# Swapping side chains on a nanobody against a cold-shock domain

The target is a cold-shock DNA-binding domain protein from Alphaproteobacteria.

Target sequence: MTIGTVKFFNTDKGYGFIAPENGGNDSFVHFSAVQQAGMATLSKDQRLSYEVETDRRGKQSAINLASA

Starting nanobody, numbered sequentially: EVQLVESGGGLVQPGGSLRLSCAASGFTIDSDNGIGWVRRAPGKGEELVAYIVPDKGYTDYADSVKGRFTISADISKNTAYLQMNSLRVEDTAVYYCAKIKIGITFEIDHWGQGTLVTVSS

Modelled complex:
């Protein structure tokens, strides 16, 4: 479980990025994860808890979002 | 047809600098289509060292290059750049420009030919 803040969320394109509060790489977040969390959208600076999936090249994506 | 053409690689001494360029055609660098740089060194896997997504000028870097490499894009020329400063021997690799398709996941769907960067005394 990671705590972070939303850097931006592009509502027209349905994606954004979350910056972890403890440092490290940002996590990509798609609108599908936002919907699965029962949220309508994300806002800049919104604080979330989330889990991180990491691909083989080191790119991180956020799942299981919740308000923090 | 999507094409990515890298240039700017070469031999440089440790502590030196190089600037890589990636000229893109067949798509526009925009909020759906980002550009990244992936490097591959012998005996190592692929590492996404930097990428840029034009939405609010978003950029991110691998920890191994933070503070030394800077990615930028010139939208009017549809070209991305990687400024590499304070180069180290471990930065030696073939650097590939990559088109990043942003959808449910973050995926690379097109690659350039690669440009060799050698950091050696």
């Amino acid at each position: 479980m990671t705590i972070g803040t939303v850097k931006f969320f592009n509502t027209d394109k349905g994606y954004g990025f979350i910056a972890p509060e403890n440092g490290g790489n940002d996590s990509f977040v798609h609108f599908s994860a936002v919907q699965q969390a029962g949220m309508a959208t994300l806002s800049k600076d919104q604080r979330l808890s989330y889990e991180v999936e990491t691909d083989r090249r080191g790119k991180q994506s956020a799942i299981n979002l919740a308000s923090a | 047809e999507v094409q990515l053409v890298e240039s700017g690689g070469g031999l440089v001494q440790p502590g030196g600098s190089l600037r890589l360029s990636c000229a893109a055609s067949g798509f526009t660098i925009d909020s759906d289509n980002g550009i990244g740089w992936v490097r591959r060194a012998p005996g190592k896997g692929e590492e996404l060292v930097a990428y840029i997504v034009p939405d609010k000028g978003y950029t991110d870097y691998a920890d191994s290059v933070k503070g030394r490499f800077t990615i930028s894009a010139d939208i009017s020329k549809n070209t991305a750049y990687l400024q590499m400063n304070s180069l180290r021997v471990e930065d030696t690799a073939v650097y590939y420009c990559a088109k990043i398709k942003i959808g449910i996941t973050f995926e690379i769907d097109h690659w350039g030919q690669g440009t060799l960067v050698t950091v050696s005394s």

Every structure and binding effect here is inferred by computation, not measured.

## Step 1: D55V + Y58F

In the nanobody's CDR2 loop, Asp55 touches target Phe8 and hydrogen-bonds to Asn10. Its neighbour Tyr58 lies against target Lys7, Phe8 and Phe17 and hydrogen-bonds to Asp26.

The pair is predicted to impair binding, so the starting design remains the current lead. No reliable pose emerges, but both swaps remove hydrogen-bonding groups, a plausible cost.

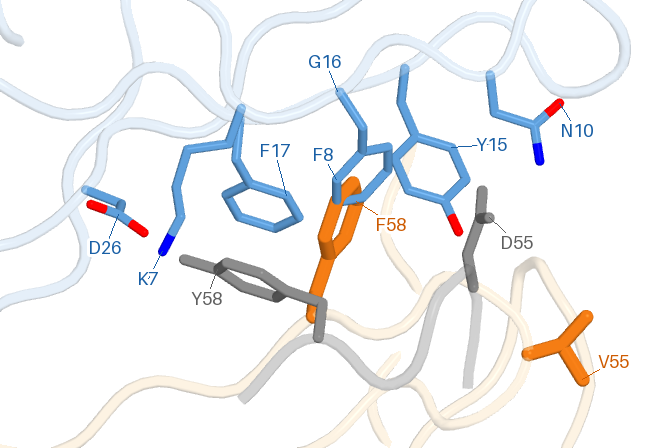
Y58F and D55V are overlaid on the earlier pose, with old side chains gray, new ones orange and target residues, including Phe8, Asn10 and Asp26, blue. The close-ups each come from a single predicted structure, whose polar contacts are dashed; the text follows the consensus of the predictions, so the two can differ.

## Step 2: V53P + F106Y

Val53 in CDR2 rests on target Tyr15, while Phe106 in CDR3 meets target Phe28 and Lys59.

Predicted affinity falls, and neither swap is kept. The variant cannot be placed with confidence. Proline may distort CDR2, or the added hydroxyl may suit its surroundings poorly.

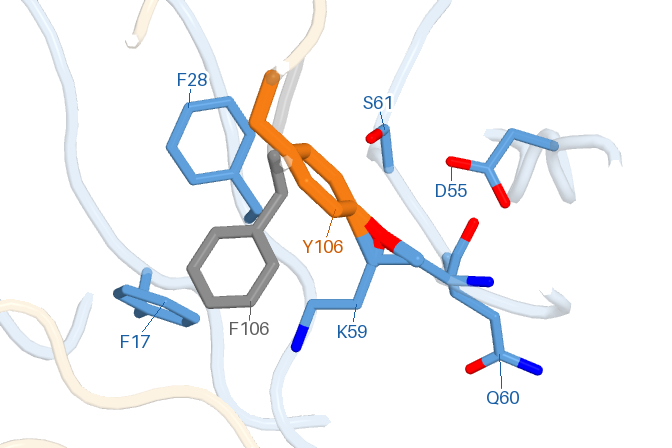
F106Y is shown near target Phe17, Phe28 and Lys59.

## Step 3: K56E + G103S

Lys56 in CDR2 has no stable target contact, and Gly103 in CDR3 only grazes target Phe28 and His30.

These swaps are predicted to improve binding, making this the current lead. Glu56 meets target Phe8 and hydrogen-bonds to Asn10, while Ser103 makes a backbone hydrogen bond with target His30. Binder Asp55 gains a salt bridge to target Lys13, although binder Ser31 and Tyr51 let go of target Lys13 and Lys59, respectively. New anchors on two loops probably outweigh those losses.

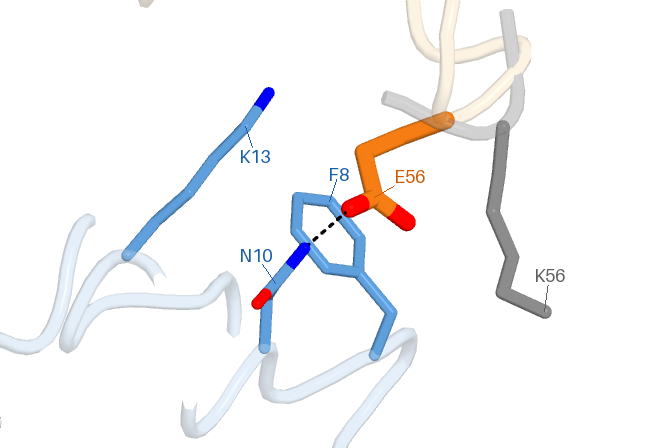
K56E is shown with target Phe8, Asn10 and Lys13.

## Step 4: I102N + S103T

Ile102 in CDR3 sits against target Tyr15 and Phe28, next to Ser103 and its bond to target His30.

The combination is predicted to be deleterious and is dropped. There is no dependable pose to inspect, but polar asparagine is probably a poor substitute for a hydrocarbon beside two aromatic rings.

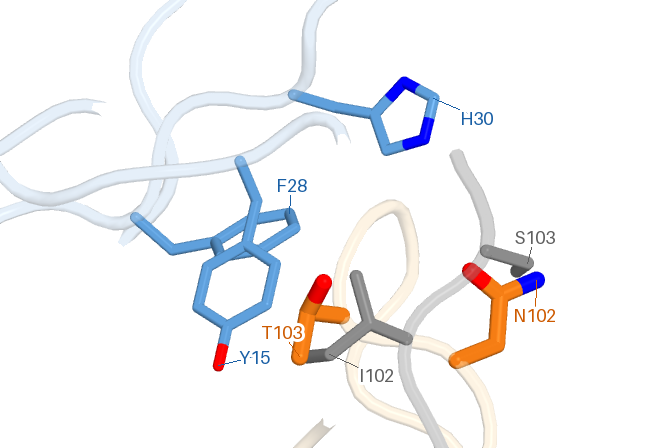
S103T and I102N are overlaid on the earlier pose beside target Tyr15, Phe28 and His30.

## Step 5: E56T + S103T + I104D

Binder Glu56 holds target Phe8 and Asn10. In CDR3, Ser103 bonds to target His30, and Ile104 brushes target Phe28, His30 and Ser32.

Predicted affinity is far lower, and the current lead stands. With the pose uncertain, the cause is too, though threonine may be too short to replace the glutamate at 56.

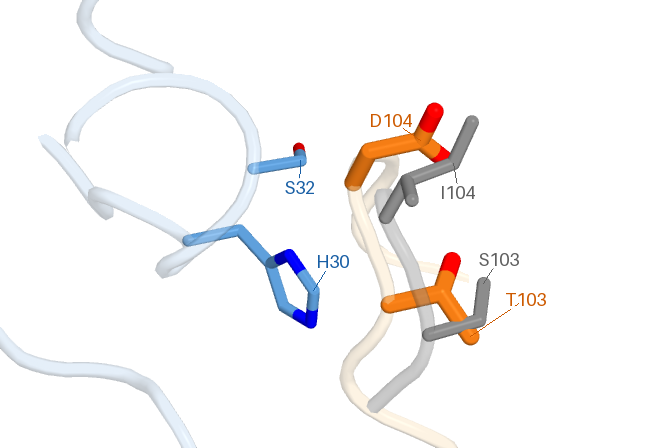
I104D and S103T appear with target His30 and Ser32.

## Step 6: D30S + I102L + T105G

Asp30 in CDR1 has no lasting contact with the target. In CDR3, Ile102 touches target Tyr15 and Phe28, and Thr105 skims the latter.

Predicted affinity rises, and all three swaps carry forward. Leu102 keeps both aromatic partners, Gly105 grazes target Phe28 and His30, and Ser30 stays unengaged. Target Lys59 regains its packing and hydrogen bond with binder Tyr51 but loses a salt bridge to binder Asp60. CDR3 may settle more comfortably, though no single swap can be credited.

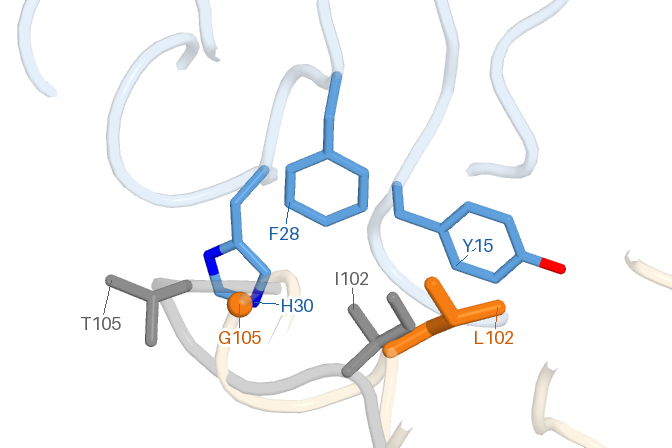
I102L and T105G are shown beside target Tyr15, Phe28 and His30.

## Step 7: D55S + I104D

Binder Asp55 now forms a salt bridge with target Lys13, while Ile104 in CDR3 just reaches target His30.

Together the swaps are predicted to be beneficial, and they join the current lead. Ser55 only brushes target Tyr15, and Asp104 has no steady partner. The contacts don't explain the gain, but that salt bridge appears dispensable.

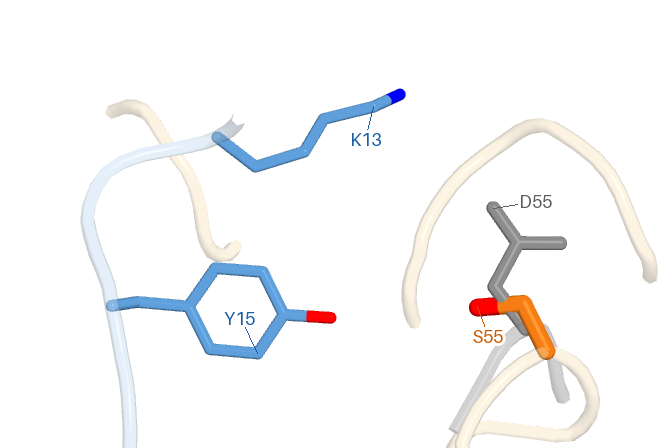
D55S is shown with target Lys13 and Tyr15.

## Step 8: S55F + L102V

Ser55 in CDR2 lightly touches target Tyr15, and Leu102 in CDR3 lies against target Tyr15 and Phe28.

Predicted affinity falls sharply, so both swaps are discarded. Phe55 reaches target Phe8 and Asn10, and Val102 retains both aromatic partners. The contacts alone don't account for the loss. A ring may crowd CDR2, or the shorter valine may fill its space less well.

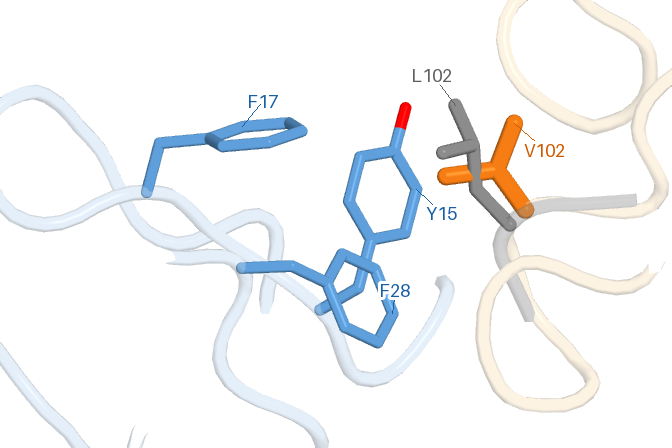
L102V appears beside target Tyr15, Phe17 and Phe28.

## Step 9: S55Y + F106Y

Tyrosine replaces both binder Ser55, at the edge of target Tyr15, and binder Phe106, which rests on target Phe28 and Lys59.

This is predicted to impair binding greatly, and the current lead is unchanged. Tyr55 meets target Lys13, and Tyr106 adds target Phe17 to its partners. Binder Asp60 gains a hydrogen bond to the backbone of target Asp26, while binder Lys66 loses one to target Asn25. Bulk at 55 or a partly buried hydroxyl at 106 may cost more than the added contacts return.

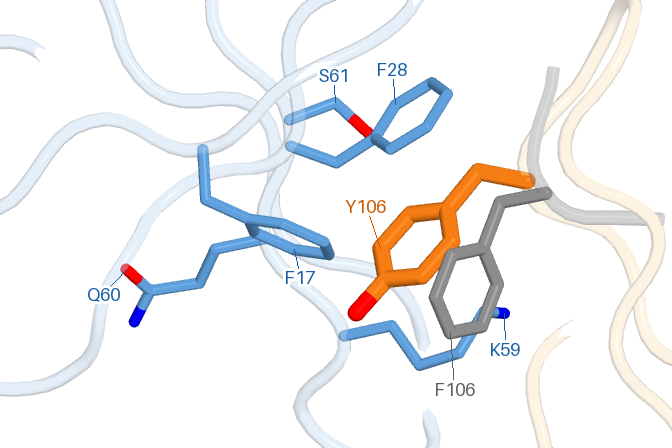
F106Y is shown among target Phe17, Phe28, Lys59, Gln60 and Ser61.

## Step 10: N33Y + L102I + S103V

Asn33 in CDR1 has no regular target partner. In CDR3, Leu102 contacts target Tyr15 and Phe28, and Ser103 bonds to target His30.

The trio is predicted to be strongly deleterious and is set aside. Tyr33 remains unengaged, and Val103 keeps the backbone bond while touching target Lys13 and Tyr15. Ile102 loses target Phe28. Isoleucine reached that ring in the starting design, so the trouble may lie in having two adjacent beta-branched residues.

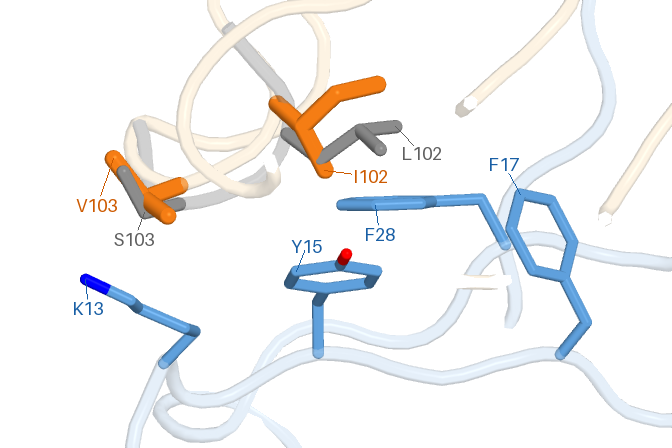
S103V and L102I appear with target Lys13, Tyr15 and Phe28.

## Step 11: S103Y + F106K

Both swaps fall in CDR3, where Ser103 bonds to target His30 and Phe106 leans on target Phe28 and Lys59.

Predicted affinity is much lower, and neither is kept. The pose shifts: Tyr103 loses the backbone bond, and Lys106 touches only target Phe17. CDR2 gains some contacts, but framework Val38 and Glu46 release target Arg57, and Glu46 loses a salt bridge to target Arg56. A positive charge probably fits badly between an aromatic ring and another lysine.

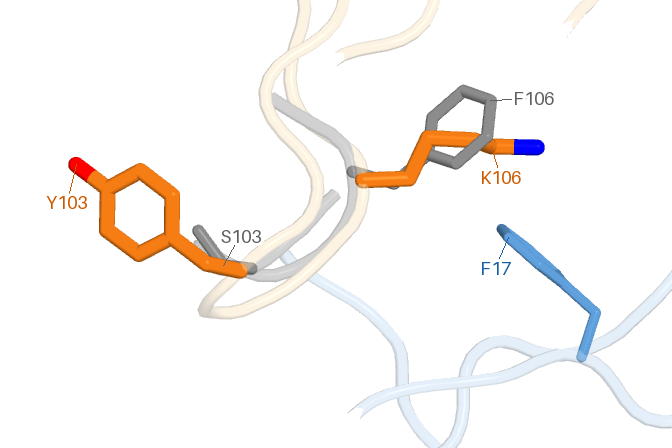
F106K and S103Y are shown with target Phe17, the old binder overlaid on the new pose.

## Step 12: E56D + Y58E

Binder Glu56 lies against target Phe8 and Tyr15 and hydrogen-bonds to Asn10 and Tyr15. Binder Tyr58 spans target Lys7, Phe8, Phe17 and Asp26.

The pair is predicted to impair binding severely and is dropped. The shorter Asp56 keeps Phe8 and the Tyr15 bond but misses Asn10. Glu58 forms a salt bridge with target Lys7, yet loses Phe8 and puts a negative charge beside Asp26, the tyrosine's former hydrogen-bond partner. Lost packing and repulsion likely outweigh the new bridge.

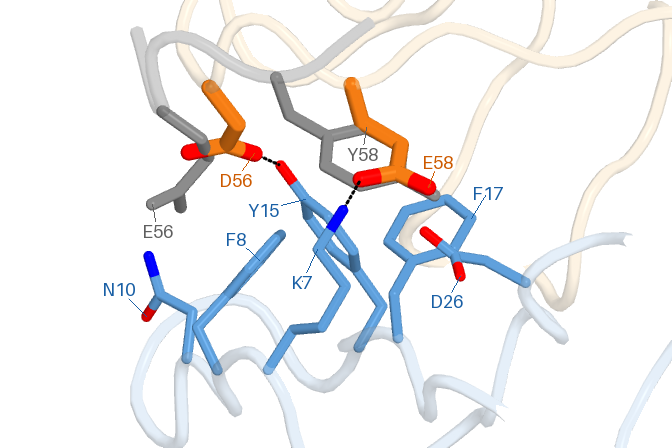
Y58E and E56D are shown near target Lys7, Phe8, Asn10 and Asp26.

## Step 13: Y51F + L102K + G105A

Tyr51 in CDR2 touches target Phe17 and Lys59, hydrogen-bonding to the lysine. In CDR3, Leu102 sits on target Tyr15 and Phe28, and Gly105 skims target Phe28 and His30.

Predicted affinity falls steeply, leaving the current lead in place. Phe51 loses Lys59, Lys102 trades Phe28 for target Lys13, and Ala105 only grazes Phe28. Hydrogen bonds from binder Glu56 to target Tyr15 and binder Lys66 to target Asn25 also vanish. Placing a charge on the aromatic patch is one likely contributor.

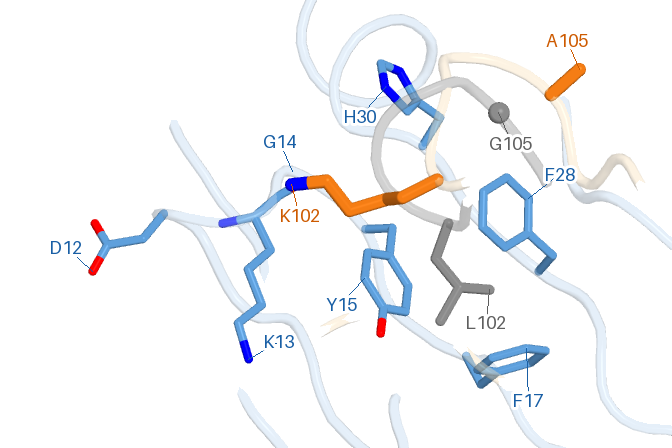
L102K and G105A appear beside target Lys13, Tyr15, Phe28 and His30.

## Step 14: Y58F + L102I + G105R

Binder Tyr58 combines ring packing with a hydrogen bond to target Asp26. In CDR3, Leu102 meets target Tyr15 and Phe28, while Gly105 brushes target Phe28 and His30.

These swaps are predicted to be highly deleterious, and none carries forward. Phe58 and Ile102 keep their packing partners, but the Asp26 bond is gone, and Arg105 scarcely reaches Phe28. New binder contacts with target Lys13 and His30 do not compensate. The missing hydroxyl may matter, as may the altered shape of CDR3.

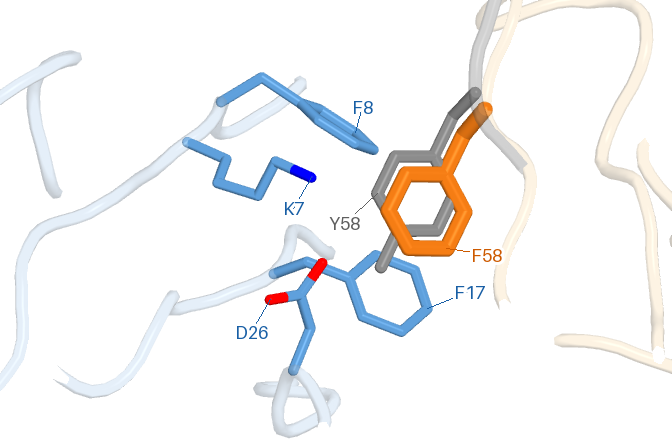
Y58F is shown with target Lys7, Phe8, Phe17 and Asp26.

## Step 15: P54V + K101S + G105N

Neither Pro54 in CDR2 nor Lys101 in CDR3 consistently touches the target, and binder Gly105 only grazes target Phe28 and His30.

Predicted affinity is higher, and the variant becomes the current lead. Asn105 now rests against target His30, while Val54 and Ser101 form no steady contacts. The new packing may help, but so might changes in loop shape or charge.

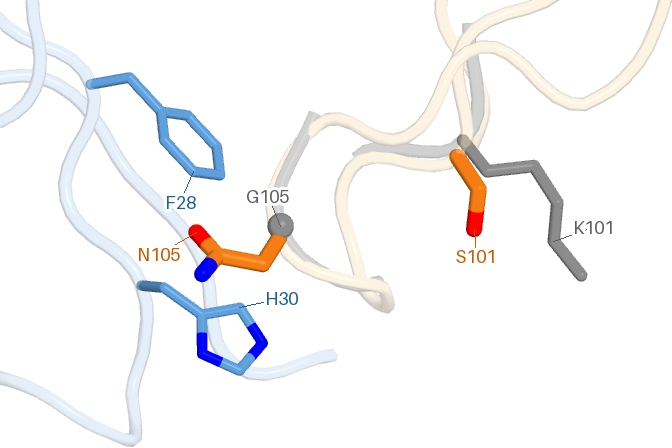
G105N and K101S appear with target Phe28 and His30.

## Step 16: V53I + E56V + N105G

In CDR2, Val53 brushes target Tyr15, and Glu56 engages target Phe8, Asn10 and Tyr15. Asn105 in CDR3 lies on target His30.

The set is predicted to impair binding substantially and is discarded. Ile53 packs against target Tyr15 and Phe17, but Val56 keeps only Phe8, Gly105 returns to glancing contact, and binder Tyr58 loses target Lys7. Extra hydrophobic contact apparently cannot replace the glutamate's two hydrogen bonds and the packing on His30.

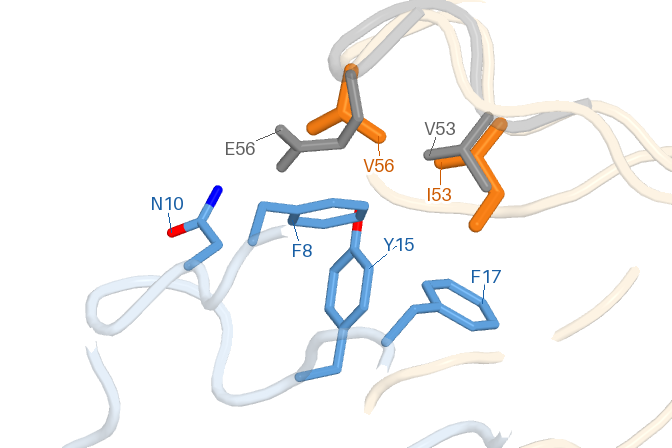
E56V and V53I are shown near target Phe8, Asn10, Tyr15 and Phe17.

## Step 17: D32N + Y58N

Asp32 in CDR1 forms a salt bridge with target Lys13. Binder Tyr58 covers target Lys7, Phe8 and Phe17 and bonds to Asp26.

Predicted affinity falls, so the current lead stays. Asn32 touches Lys13 without the bridge, and Asn58 retains only Phe17. Binder Val53 and Asp60 gain contacts, but binder Glu56 loses both hydrogen bonds, suggesting that the tyrosine ring helps position its loop.

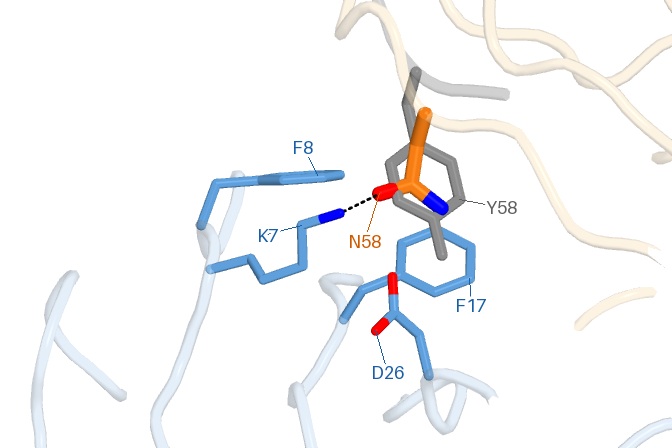
Y58N is shown with target Lys7, Phe8, Phe17 and Asp26.

## The final design

The best design comes from step 15, with predicted affinity far higher than at the start and a confidently modelled interface. Relative to the start, it carries D30S + P54V + D55S + K56E + K101S + I102L + G103S + I104D + T105N.

Final sequence: EVQLVESGGGLVQPGGSLRLSCAASGFTISSDNGIGWVRRAPGKGEELVAYIVVSEGYTDYADSVKGRFTISADISKNTAYLQMNSLRVEDTAVYYCAKISLSDNFEIDHWGQGTLVTVSS

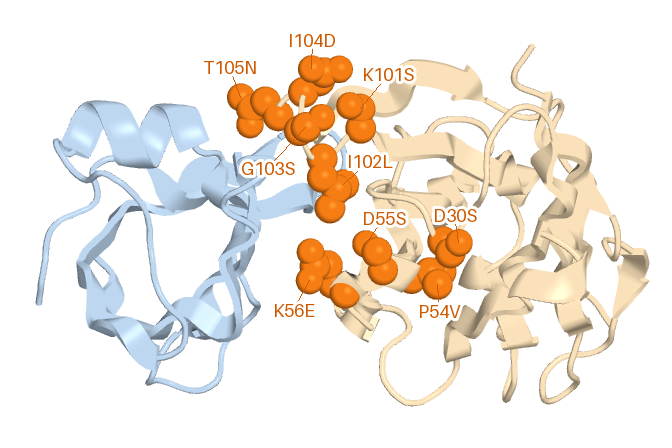
The final complex shows the target in pale blue and the binder in pale orange, with side chains changed from the start as orange spheres.

## What this target wants

Swaps always came in groups, so each positional preference is an inference. Overall, the predictions favor covering the target's aromatic strand residues, Phe8, Tyr15, Phe17 and Phe28, while bonding to the polar groups around them.

In CDR2, they favor tyrosine at 58, offering both a ring and a hydroxyl for target Asp26, and glutamate at 56, long enough to bond to target Asn10 and Tyr15. Binder Tyr51 helps cover target Phe17, and a small serine suits 55. In CDR3, they favor leucine at 102 and phenylalanine at 106 against target Phe28, with serine at 103 and asparagine at 105 beside target His30.

Around this core, the modelled interface pairs binder Asp32 with target Lys13 and binder Glu46 with target Arg56 and Arg57. Binder Val38, Ile108 and Trp111 also pack around Arg57, though these three and Glu46 were never varied.

The predictions disfavor designs with polar or charged residues at 102, tyrosine or lysine at 106, larger side chains at 103, aromatics at 55, shorter side chains at 56, or a missing ring or hydroxyl at 58. An added contact alone is a poor guide, since several variants gain one while predicted affinity falls.